# Mutations in a minibinder against a Micromonospora ABC system component

The target was the middle component of a three-component ABC system from Micromonospora.

Target sequence: MTRFAERLPEVAALLNPAFTARVLFESARGFSDGDDDPMPFPLAFLTLPLVLHEETRQALPRDRRKRFAAWVSENPWIVATFPARAPEMVELTREGLRFALRTGMLRVTSEGGLQIGRVPRPLSAAQGADVAACVRAARIVGMWFRTTDIATAFALLGVRP

Starting binder sequence: ESLFLAFLEDFDDPRDLVNMLGGGDDDEDGEFDIDKMTEEEFSKIVTKMLALTGLPKEEQEEILEKLVKKFRKIKKQ

Here is the predicted structure of the unmutated complex.
Amino acid sequence: MTRFAERLPEVAALLNPAFTARVLFESARGFSDGDDDPMPFPLAFLTLPLVLHEETRQALPRDRRKRFAAWVSENPWIVATFPARAPEMVELTREGLRFALRTGMLRVTSEGGLQIGRVPRPLSAAQGADVAACVRAARIVGMWFRTTDIATAFALLGVRP
Amino acid sequence: ESLFLAFLEDFDDPRDLVNMLGGGDDDEDGEFDIDKMTEEEFSKIVTKMLALTGLPKEEQEEILEKLVKKFRKIKKQ
């Protein structure tokens, strides 16, 4: 079920499990913020819908001090469209997590968090600007998740965990 | 409606779920013998995942019951 990918052909080649695993890894890395804190598992369901949607990704702030709630309030169209998009991308999240867990990029902790493990290789210039933009977006999203209560994050985006 | 339920909906093989949740001992074999996994062990893993959702407890219990029922069905094969 890749209906979202069929709507965004320029990213269709980027939706393979290796790439989506990298995006999930980078959100968990942003969450840890150097402290090795695992990202709560349910937040993985929000990562790809925020990062892989071009208009949402392009609206992300350059200022890393912007709070998630403030950004959502400034971009109300995100709430209008996110609830339809997020369920459609659950399959991509599942396959990306499967890849990330099998390769050791992530592991599930006894508390139900996603711990970063083996760091993937740096991006090459050949991978293109869209890949780099998604990686940067994933880190921003992960940092927001670190400072946002889980129930609040889902409520702000209009979805149920 | 629940993203977590949608995530779990397509698991026909609880081995796959256990491998994902166990953090991959990644051992050589990498496969769990489903005959070794008990309903109680499966229920514990799913309960931990559901607890992180923040859903009302009654809803967590409903989702857990659906998944345990699916697990029993697979074990009967």
């Amino acid at each position: 079920m890749t209906r979202f990918a069929e709507r965004l052909p320029e990213v269709a080649a980027l939706l393979n499990p290796a790439f989506t695993a990298r995006v999930l890894f980078e959100s968990a890395r942003g969450f840890s913020d150097g402290d090795d804190d695992p990202m709560p598992f349910p937040l993985a369901f929000l990562t790809l819908p925020l990062v892989l949607h071009e208009e949402t990704r392009q609206a992300l702030p350059r200022d890393r001090r912007k709070r998630f709630a403030a950004w959502v309030s400034e971009n109300p169209w995100i709430v209008a469209t996110f609830p339809a998009r997020a369920p459609e991308m659950v399959e991509l999240t599942r396959e990306g997590l499967r890849f990330a867990l099998r390769t050791g990029m992530l592991r599930v902790t006894s508390e139900g968090g996603l711990q970063i493990g083996r760091v993937p290789r740096p991006l090459s210039a050949a991978q293109g600007a869209d890949v780099a933009a998604c990686v940067r977006a994933a880190r921003i999203v992960g940092m927001w998740f670190r400072t946002t209560d889980i129930a609040t994050a889902f409520a702000l985006l209009g979805v149920r965990p | 409606e629940s993203l977590f339920l949608a995530f779990l909906e397509d698991f026909d093989d609880p081995r796959d779920l256990v491998n994902m949740l166990g953090g991959g001992d990644d051992d050589e074999d990498g496969e769990f013998d489903i005959d070794k996994m008990t309903e109680e062990e499966f229920s514990k893993i799913v309960t931990k995942m559901l607890a992180l959702t923040g859903l009302p407890k009654e809803e967590q219990e409903e989702i857990l019951e659906k998944l345990v029922k699916k697990f029993r069905k697979i074990k009967k094969q």

All structures and binding outcomes described here were computed, and none was measured.

## F4Y and E59Q

F4Y and E59Q, within the binder's contact region, were predicted to disfavor binding strongly. Phe4, in helix 1, had rested against the target's Phe41 and Phe45, while Glu59, in helix 4, had formed a salt bridge with target Arg160. The mutant could not be placed reliably. Either a hydroxyl among the aromatic rings or the lost charge could have been responsible.

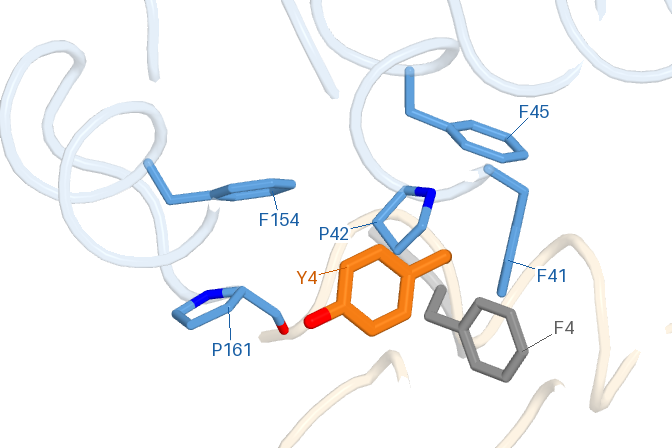
F4Y near target Phe41, Phe45 and Pro161, with the old side chain gray, the new one orange and target residues blue. Each close-up shows one of several predicted models, with close polar atoms joined by dashes; the description keeps to bonds found in a majority of the models.

## N19F and G22A

The mutant carrying N19F and G22A was predicted to associate with the target more readily than the starting design, and became the current lead. Neither helix 2 position had made a steady contact. Phe19 now lay against the target's Leu101 and Arg102, while Ala22 still made none. Added nonpolar contact or alanine's greater helix propensity may have helped.

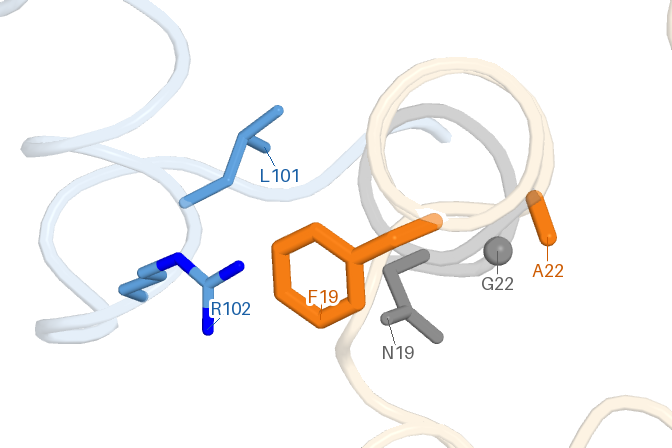
N19F and G22A with target Leu101 and Arg102.

## F7E and M49F

When F7E and M49F were introduced, the computed verdict was severe impairment, with no dependable pose. Phe7, in helix 1, had contacted the target's Phe41, Phe45, Val90, Arg94 and Leu97; Met49, in helix 3, had touched target Phe41 and Val108. Burying a carboxylate in this largely hydrophobic site was probably costly, although the mutations were not separated here.

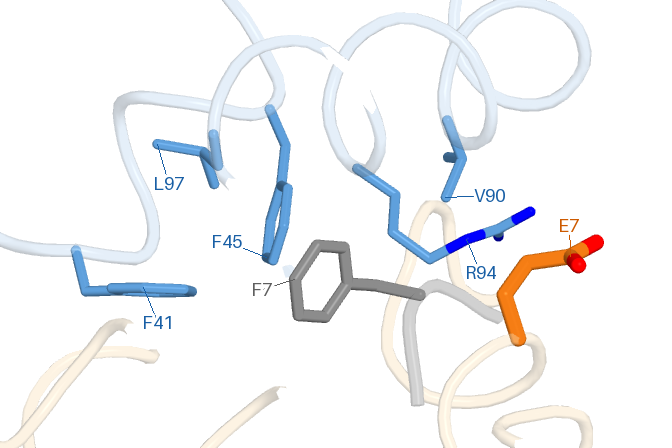
F7E, laid onto the earlier design's pose, with target Phe41, Phe45, Val90, Arg94 and Leu97.

## L3F and L52S

L3F with L52S probably made no difference to predicted binding, and neither was kept. In helix 1, Phe3 retained leucine's contacts with the target's Phe45, Ala86, Pro87, Val90 and Val159 and also reached Phe154. In helix 3, Leu52 had covered target Pro40, Pro42 and Gly112, whereas Ser52 only grazed that area. A gain may have offset a loss.

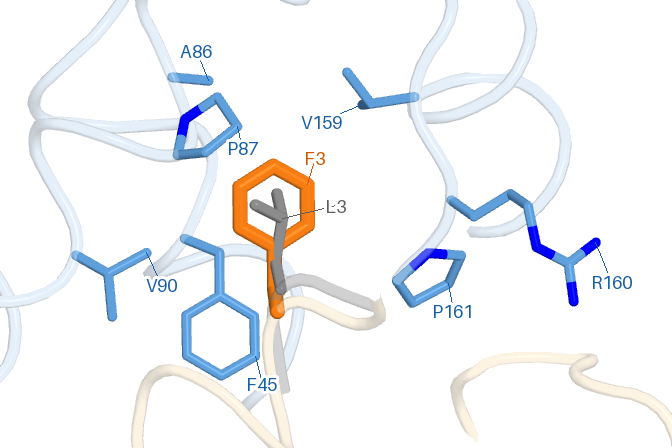
L3F with target Phe45, Ala86, Pro87, Val90 and Val159.

## D16A and L52K

As for D16A with L52K, the pair hurt predicted binding. Asp16, in helix 2, had formed salt bridges with the target's Arg98 and Arg102, but alanine scarcely reached Arg98. Lys52 contacted target Pro40 and Ile150, giving up Pro42 and Gly112. Both the lost ion pairs and a charge on a nonpolar patch were plausible causes.

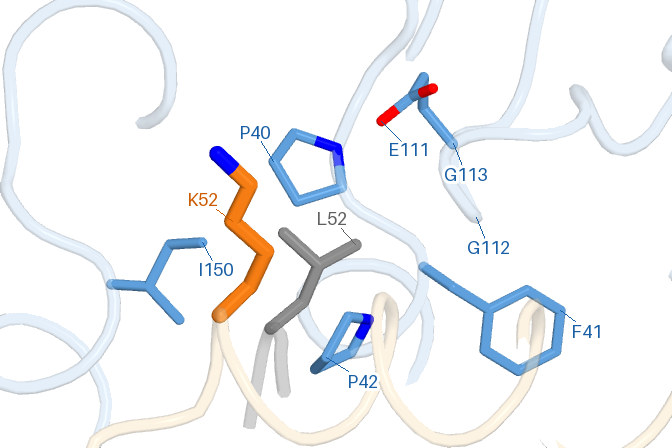
L52K with target Pro40, Pro42, Gly112 and Ile150.

## D10Q

D10Q, in the binder's helix 1, favored binding in the prediction and was carried forward. Asp10 had only brushed the target's Arg94. Gln10 lay against Val90, Glu91 and Arg94, with a backbone hydrogen bond to the last. Removing a negative charge near target Glu91 may have helped, even though the binder's Asp16 lost its salt bridges.

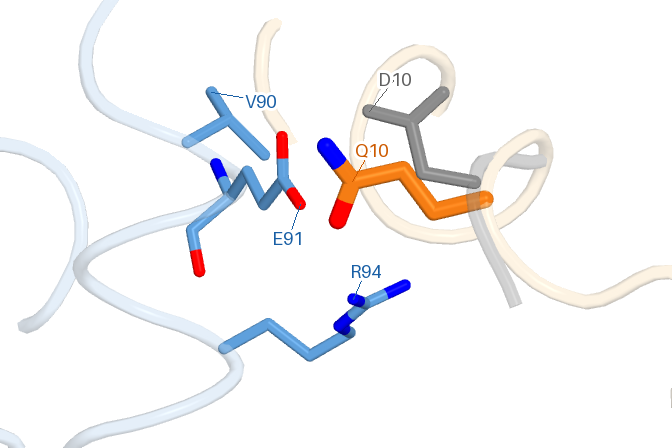
D10Q with target Val90, Glu91 and Arg94.

## M49Y and L55I

The mutant with M49Y and L55I was expected to associate far less readily than the current lead, and no reliable complex emerged. Met49 had leaned on the target's Phe41, and the binder's loop residue Leu55 on the C-terminal Pro161. A rigid, hydroxyl-bearing ring or a β-branched side chain may have fitted poorly in these places.

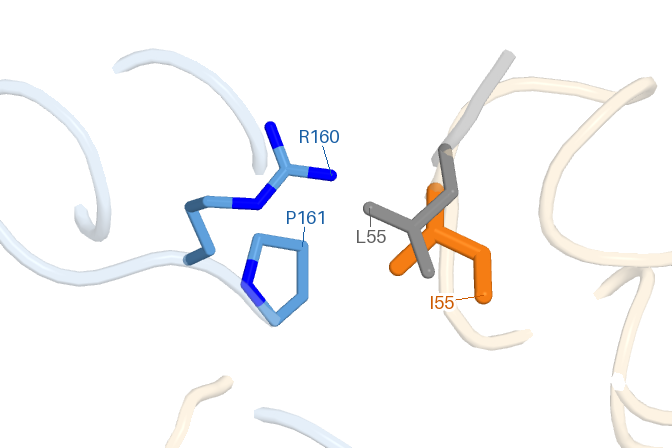
L55I, laid onto the earlier design's pose, with target Arg160 and Pro161.

## G23W and M49W

With G23W and M49W introduced, the computed verdict was again severe impairment. Gly23, in a binder loop, had lightly touched the target's Leu101 and Arg102, and Met49 had contacted target Phe41. The mutant's position was uncertain. Either indole might have crowded the interface, and losing glycine might have strained the loop.

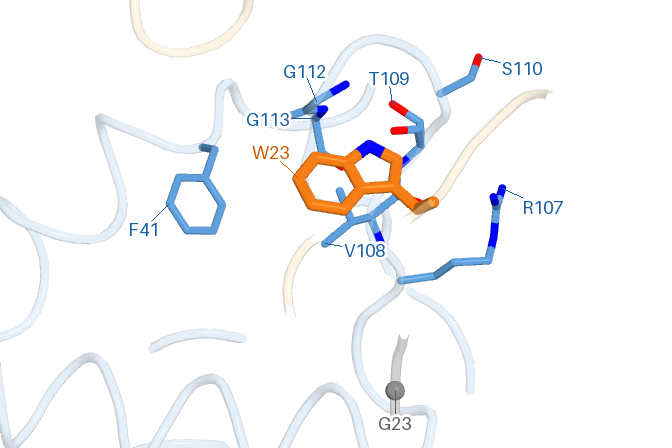
G23W, laid onto the earlier design's pose, with target Phe41, Arg107, Val108 and Ser110.

## F7M

F7M probably impaired binding greatly, according to the prediction. Phe7 had sat against the target's Phe41, Phe45, Val90 and Arg94, and this mutation alone left no trustworthy pose. Because methionine is also nonpolar, the site appeared to need the ring's shape and bulk as well as its hydrophobicity.

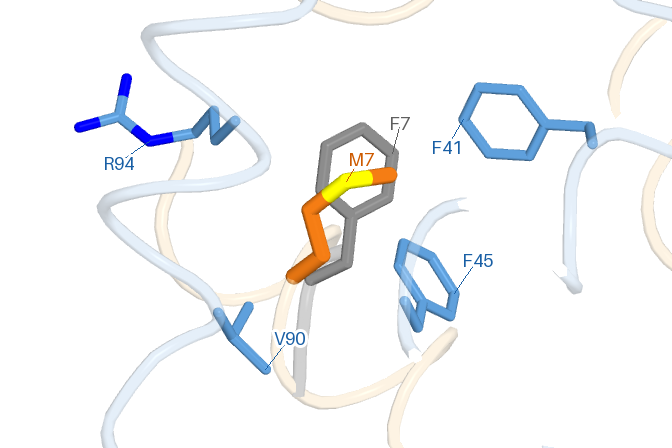
F7M with target Phe41, Phe45, Val90 and Arg94.

## L3W and F7T

Turning to L3W with F7T, the combination hurt predicted binding badly and yielded no convincing complex. Leu3 had contacted the target's Phe45, Ala86, Pro87 and Val159. Losing the neighboring Phe7 ring could have sufficed, as it had with methionine, so tolerance for Trp3 remained unknown.

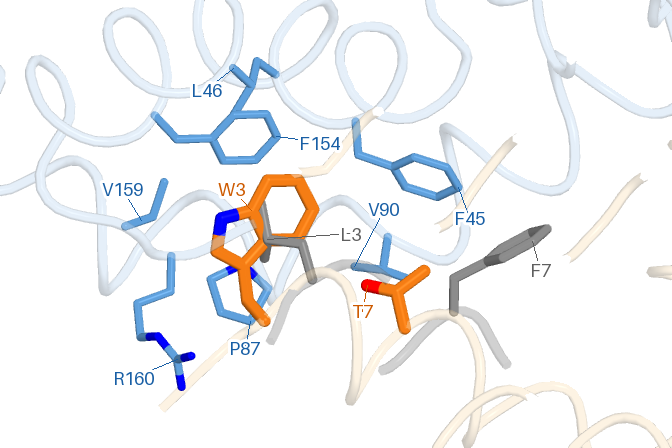
L3W and F7T with target Phe45, Pro87, Val90 and Val159.

## Q10S and D25N

Q10S and D25N, within the binding region, were predicted to favor binding, and this mutant became the current lead. Ser10 gave up the target's Val90 and Glu91 but kept the backbone hydrogen bond to Arg94 and added further hydrogen bonding to it. Loop residue Asn25 touched target Arg102, as aspartate had. The pose shifted: binder Ala6 met target Val90, Ile45 met Ser110, and Asp16 regained its salt bridge with Arg98. The smaller serine may have allowed this reseating.

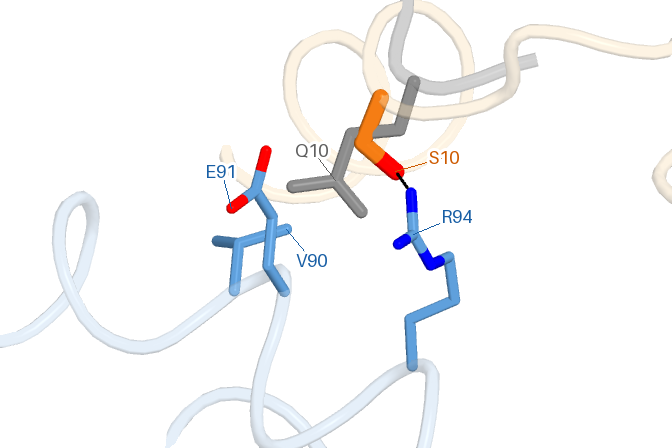
Q10S with target Val90, Glu91 and Arg94.

## D16E and L52M

The D16E and L52M mutant was modelled as associating less readily than the current lead. Glu16 kept the salt bridge to the target's Arg98 and added one to Arg102. Met52 kept target Pro42 and exchanged Ile150 for Pro40 and Gly112. These added contacts did not explain the decline.

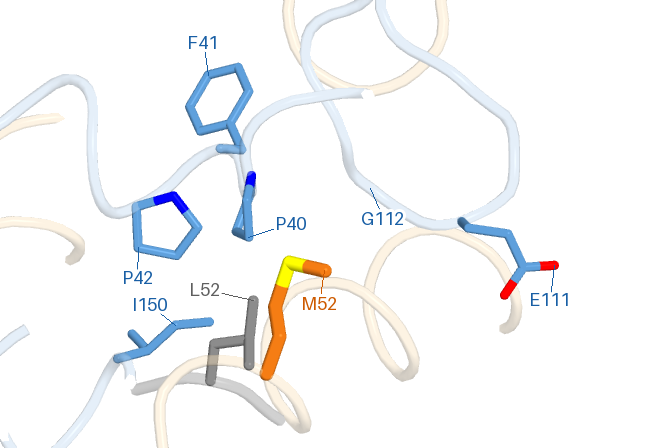
L52M with target Pro40, Pro42, Gly112 and Ile150.

## S10Q

When S10Q was introduced, the predicted verdict was a large impairment. Glutamine regained the target's Val90 and Glu91 but lost serine's additional hydrogen bonding to Arg94. Binder Ile45 and Lys48 also lost their packing against target Ser110 and Glu111. Thus glutamine, earlier preferred to aspartate, fared much worse than serine with Asn25 present, perhaps because it seated the binder differently.

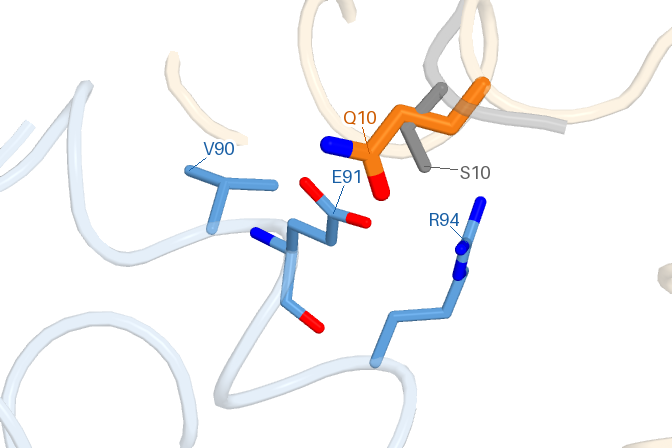
S10Q with target Val90, Glu91 and Arg94.

## L3I

L3I probably caused a large loss of predicted binding. Ile3 preserved leucine's contacts with the target's Phe45, Ala86, Pro87 and Val159 and added Val90, so local contacts offered no explanation. However, binder Ile45, Lys48 and Met49 lost packing against the target's Ser110–Gly112 stretch. Branching at the β-carbon may have altered how the binder sat.

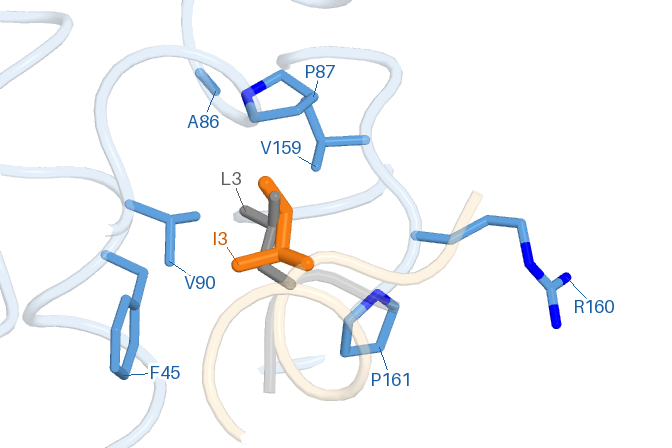
L3I with target Phe45, Ala86, Pro87, Val90 and Val159.

## L52M

Taken alone, L52M hurt predicted binding. Methionine again traded the target's Ile150 for Pro40 and Gly112 while retaining Pro42. Leucine's compact shape may have suited this patch better than a flexible chain. This mutation could therefore account for the earlier decline alongside D16E.

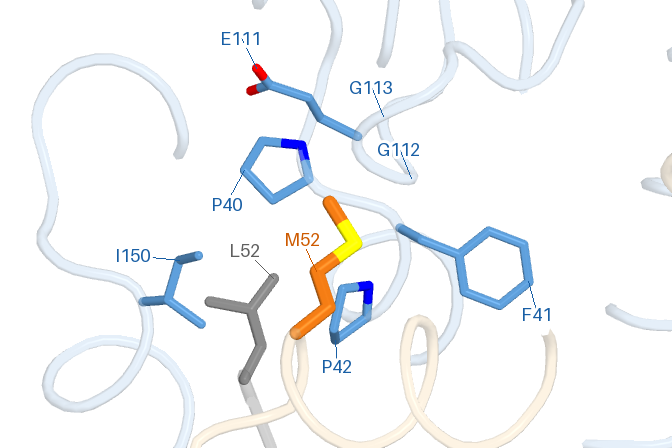
L52M with target Pro40, Pro42, Gly112 and Ile150.

## M20L and V68I

M20L and V68I were computed to disfavor binding strongly. Met20, in helix 2, had lain along the target's Arg94 and Arg98; Leu20 kept Arg98 but exchanged Arg94 for Leu101. Position 68, in helix 4, made no steady target contact with either side chain. Methionine's reach may have mattered, although an effect of Ile68 on the fold was not excluded.

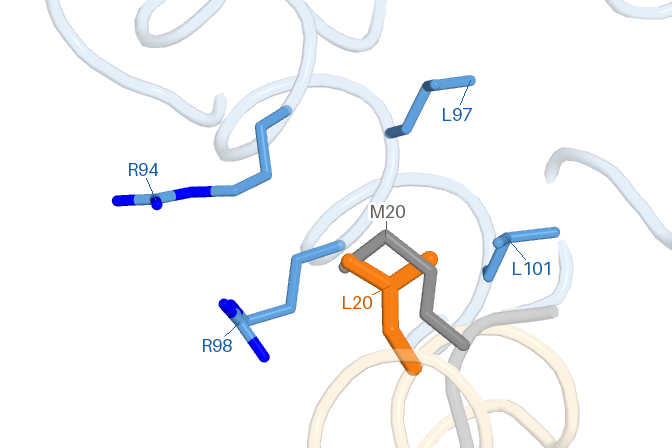
M20L with target Arg94, Leu97, Arg98 and Leu101.

## M49F

The M49F mutant was predicted to associate less readily than the current lead. Phe49 retained the target's Phe41 and Gly112 and added Val108, but the pose shifted, and binder Ile45 and Lys48 lost their packing on target Ser110 and Glu111. The ring may have displaced helix 3, consistent with the poor results of every mutant bearing an aromatic residue here.

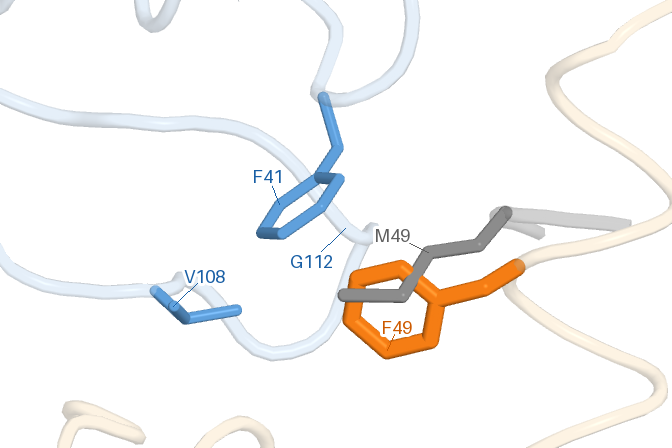
M49F with target Phe41, Val108 and Gly112.

## S10Q and K48R

With S10Q and K48R introduced, the computed verdict was impairment. Gln10 touched the target's Val90, Glu91 and Arg94 without hydrogen bonding. In helix 3, Arg48 replaced lysine's salt bridge to target Glu111 with a hydrogen bond to the Ser110 backbone. The decline was smaller than with S10Q alone, so arginine may have partly compensated.

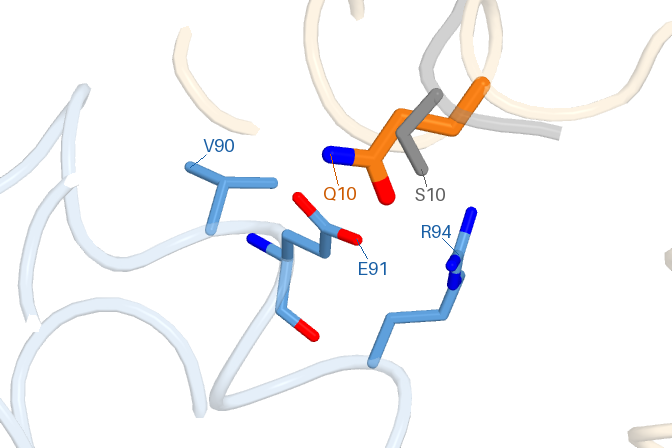
S10Q with target Val90, Glu91 and Arg94.

## Final design and what the predictions favored

The best design came from the Q10S and D25N step and differed from the start by D10S, N19F, G22A and D25N. Its predicted binding was far better, and its interface was modelled with confidence.

Final binder sequence: ESLFLAFLESFDDPRDLVFMLAGGNDDEDGEFDIDKMTEEEFSKIVTKMLALTGLPKEEQEEILEKLVKKFRKIKKQ

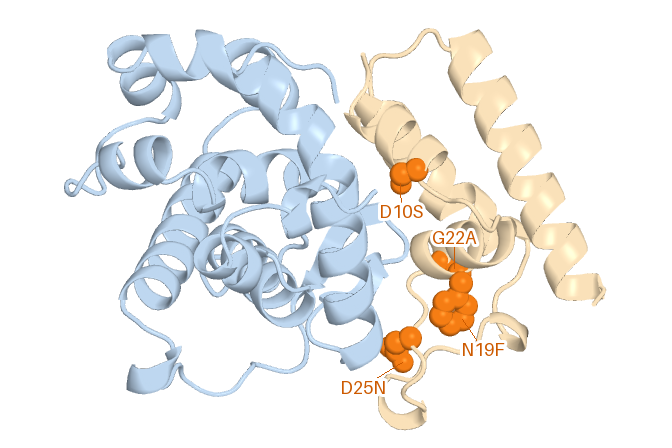
The final complex, with the target pale blue, the binder pale orange and side chains that differ from the start as orange spheres.

The predictions favored a hydrophobic anchor in helix 1, with Leu3, Phe4 and Phe7 on the target surface formed by Phe41, Phe45, Ala86, Pro87 and Val159, and the binder's N-terminal backbone hydrogen-bonded to target Arg160 and Pro161. The ring at position 7 appeared especially important. In helix 3, flexible Met49 was preferred against target Phe41, and compact Leu52 against Pro42 and Ile150.

Around this core, the favored design placed small, polar Ser10 at target Arg94 and Met20 along Arg94 and Arg98. Its Asp16, Asp26 and Asp27 paired with target Arg98, Arg102 and Arg118, respectively, and Lys44 and Lys48 with Glu111, although none of these ion pairs was tested alone in the final design. Phe19 and Ala22 were retained but made no steady contact in the final pose.

The predictions argued against replacing Phe7, and against isoleucine at position 3, aromatic residues at 49, methionine at 52 and a return to glutamine at 10. Additional contacts alone were no reliable guide to better predicted binding.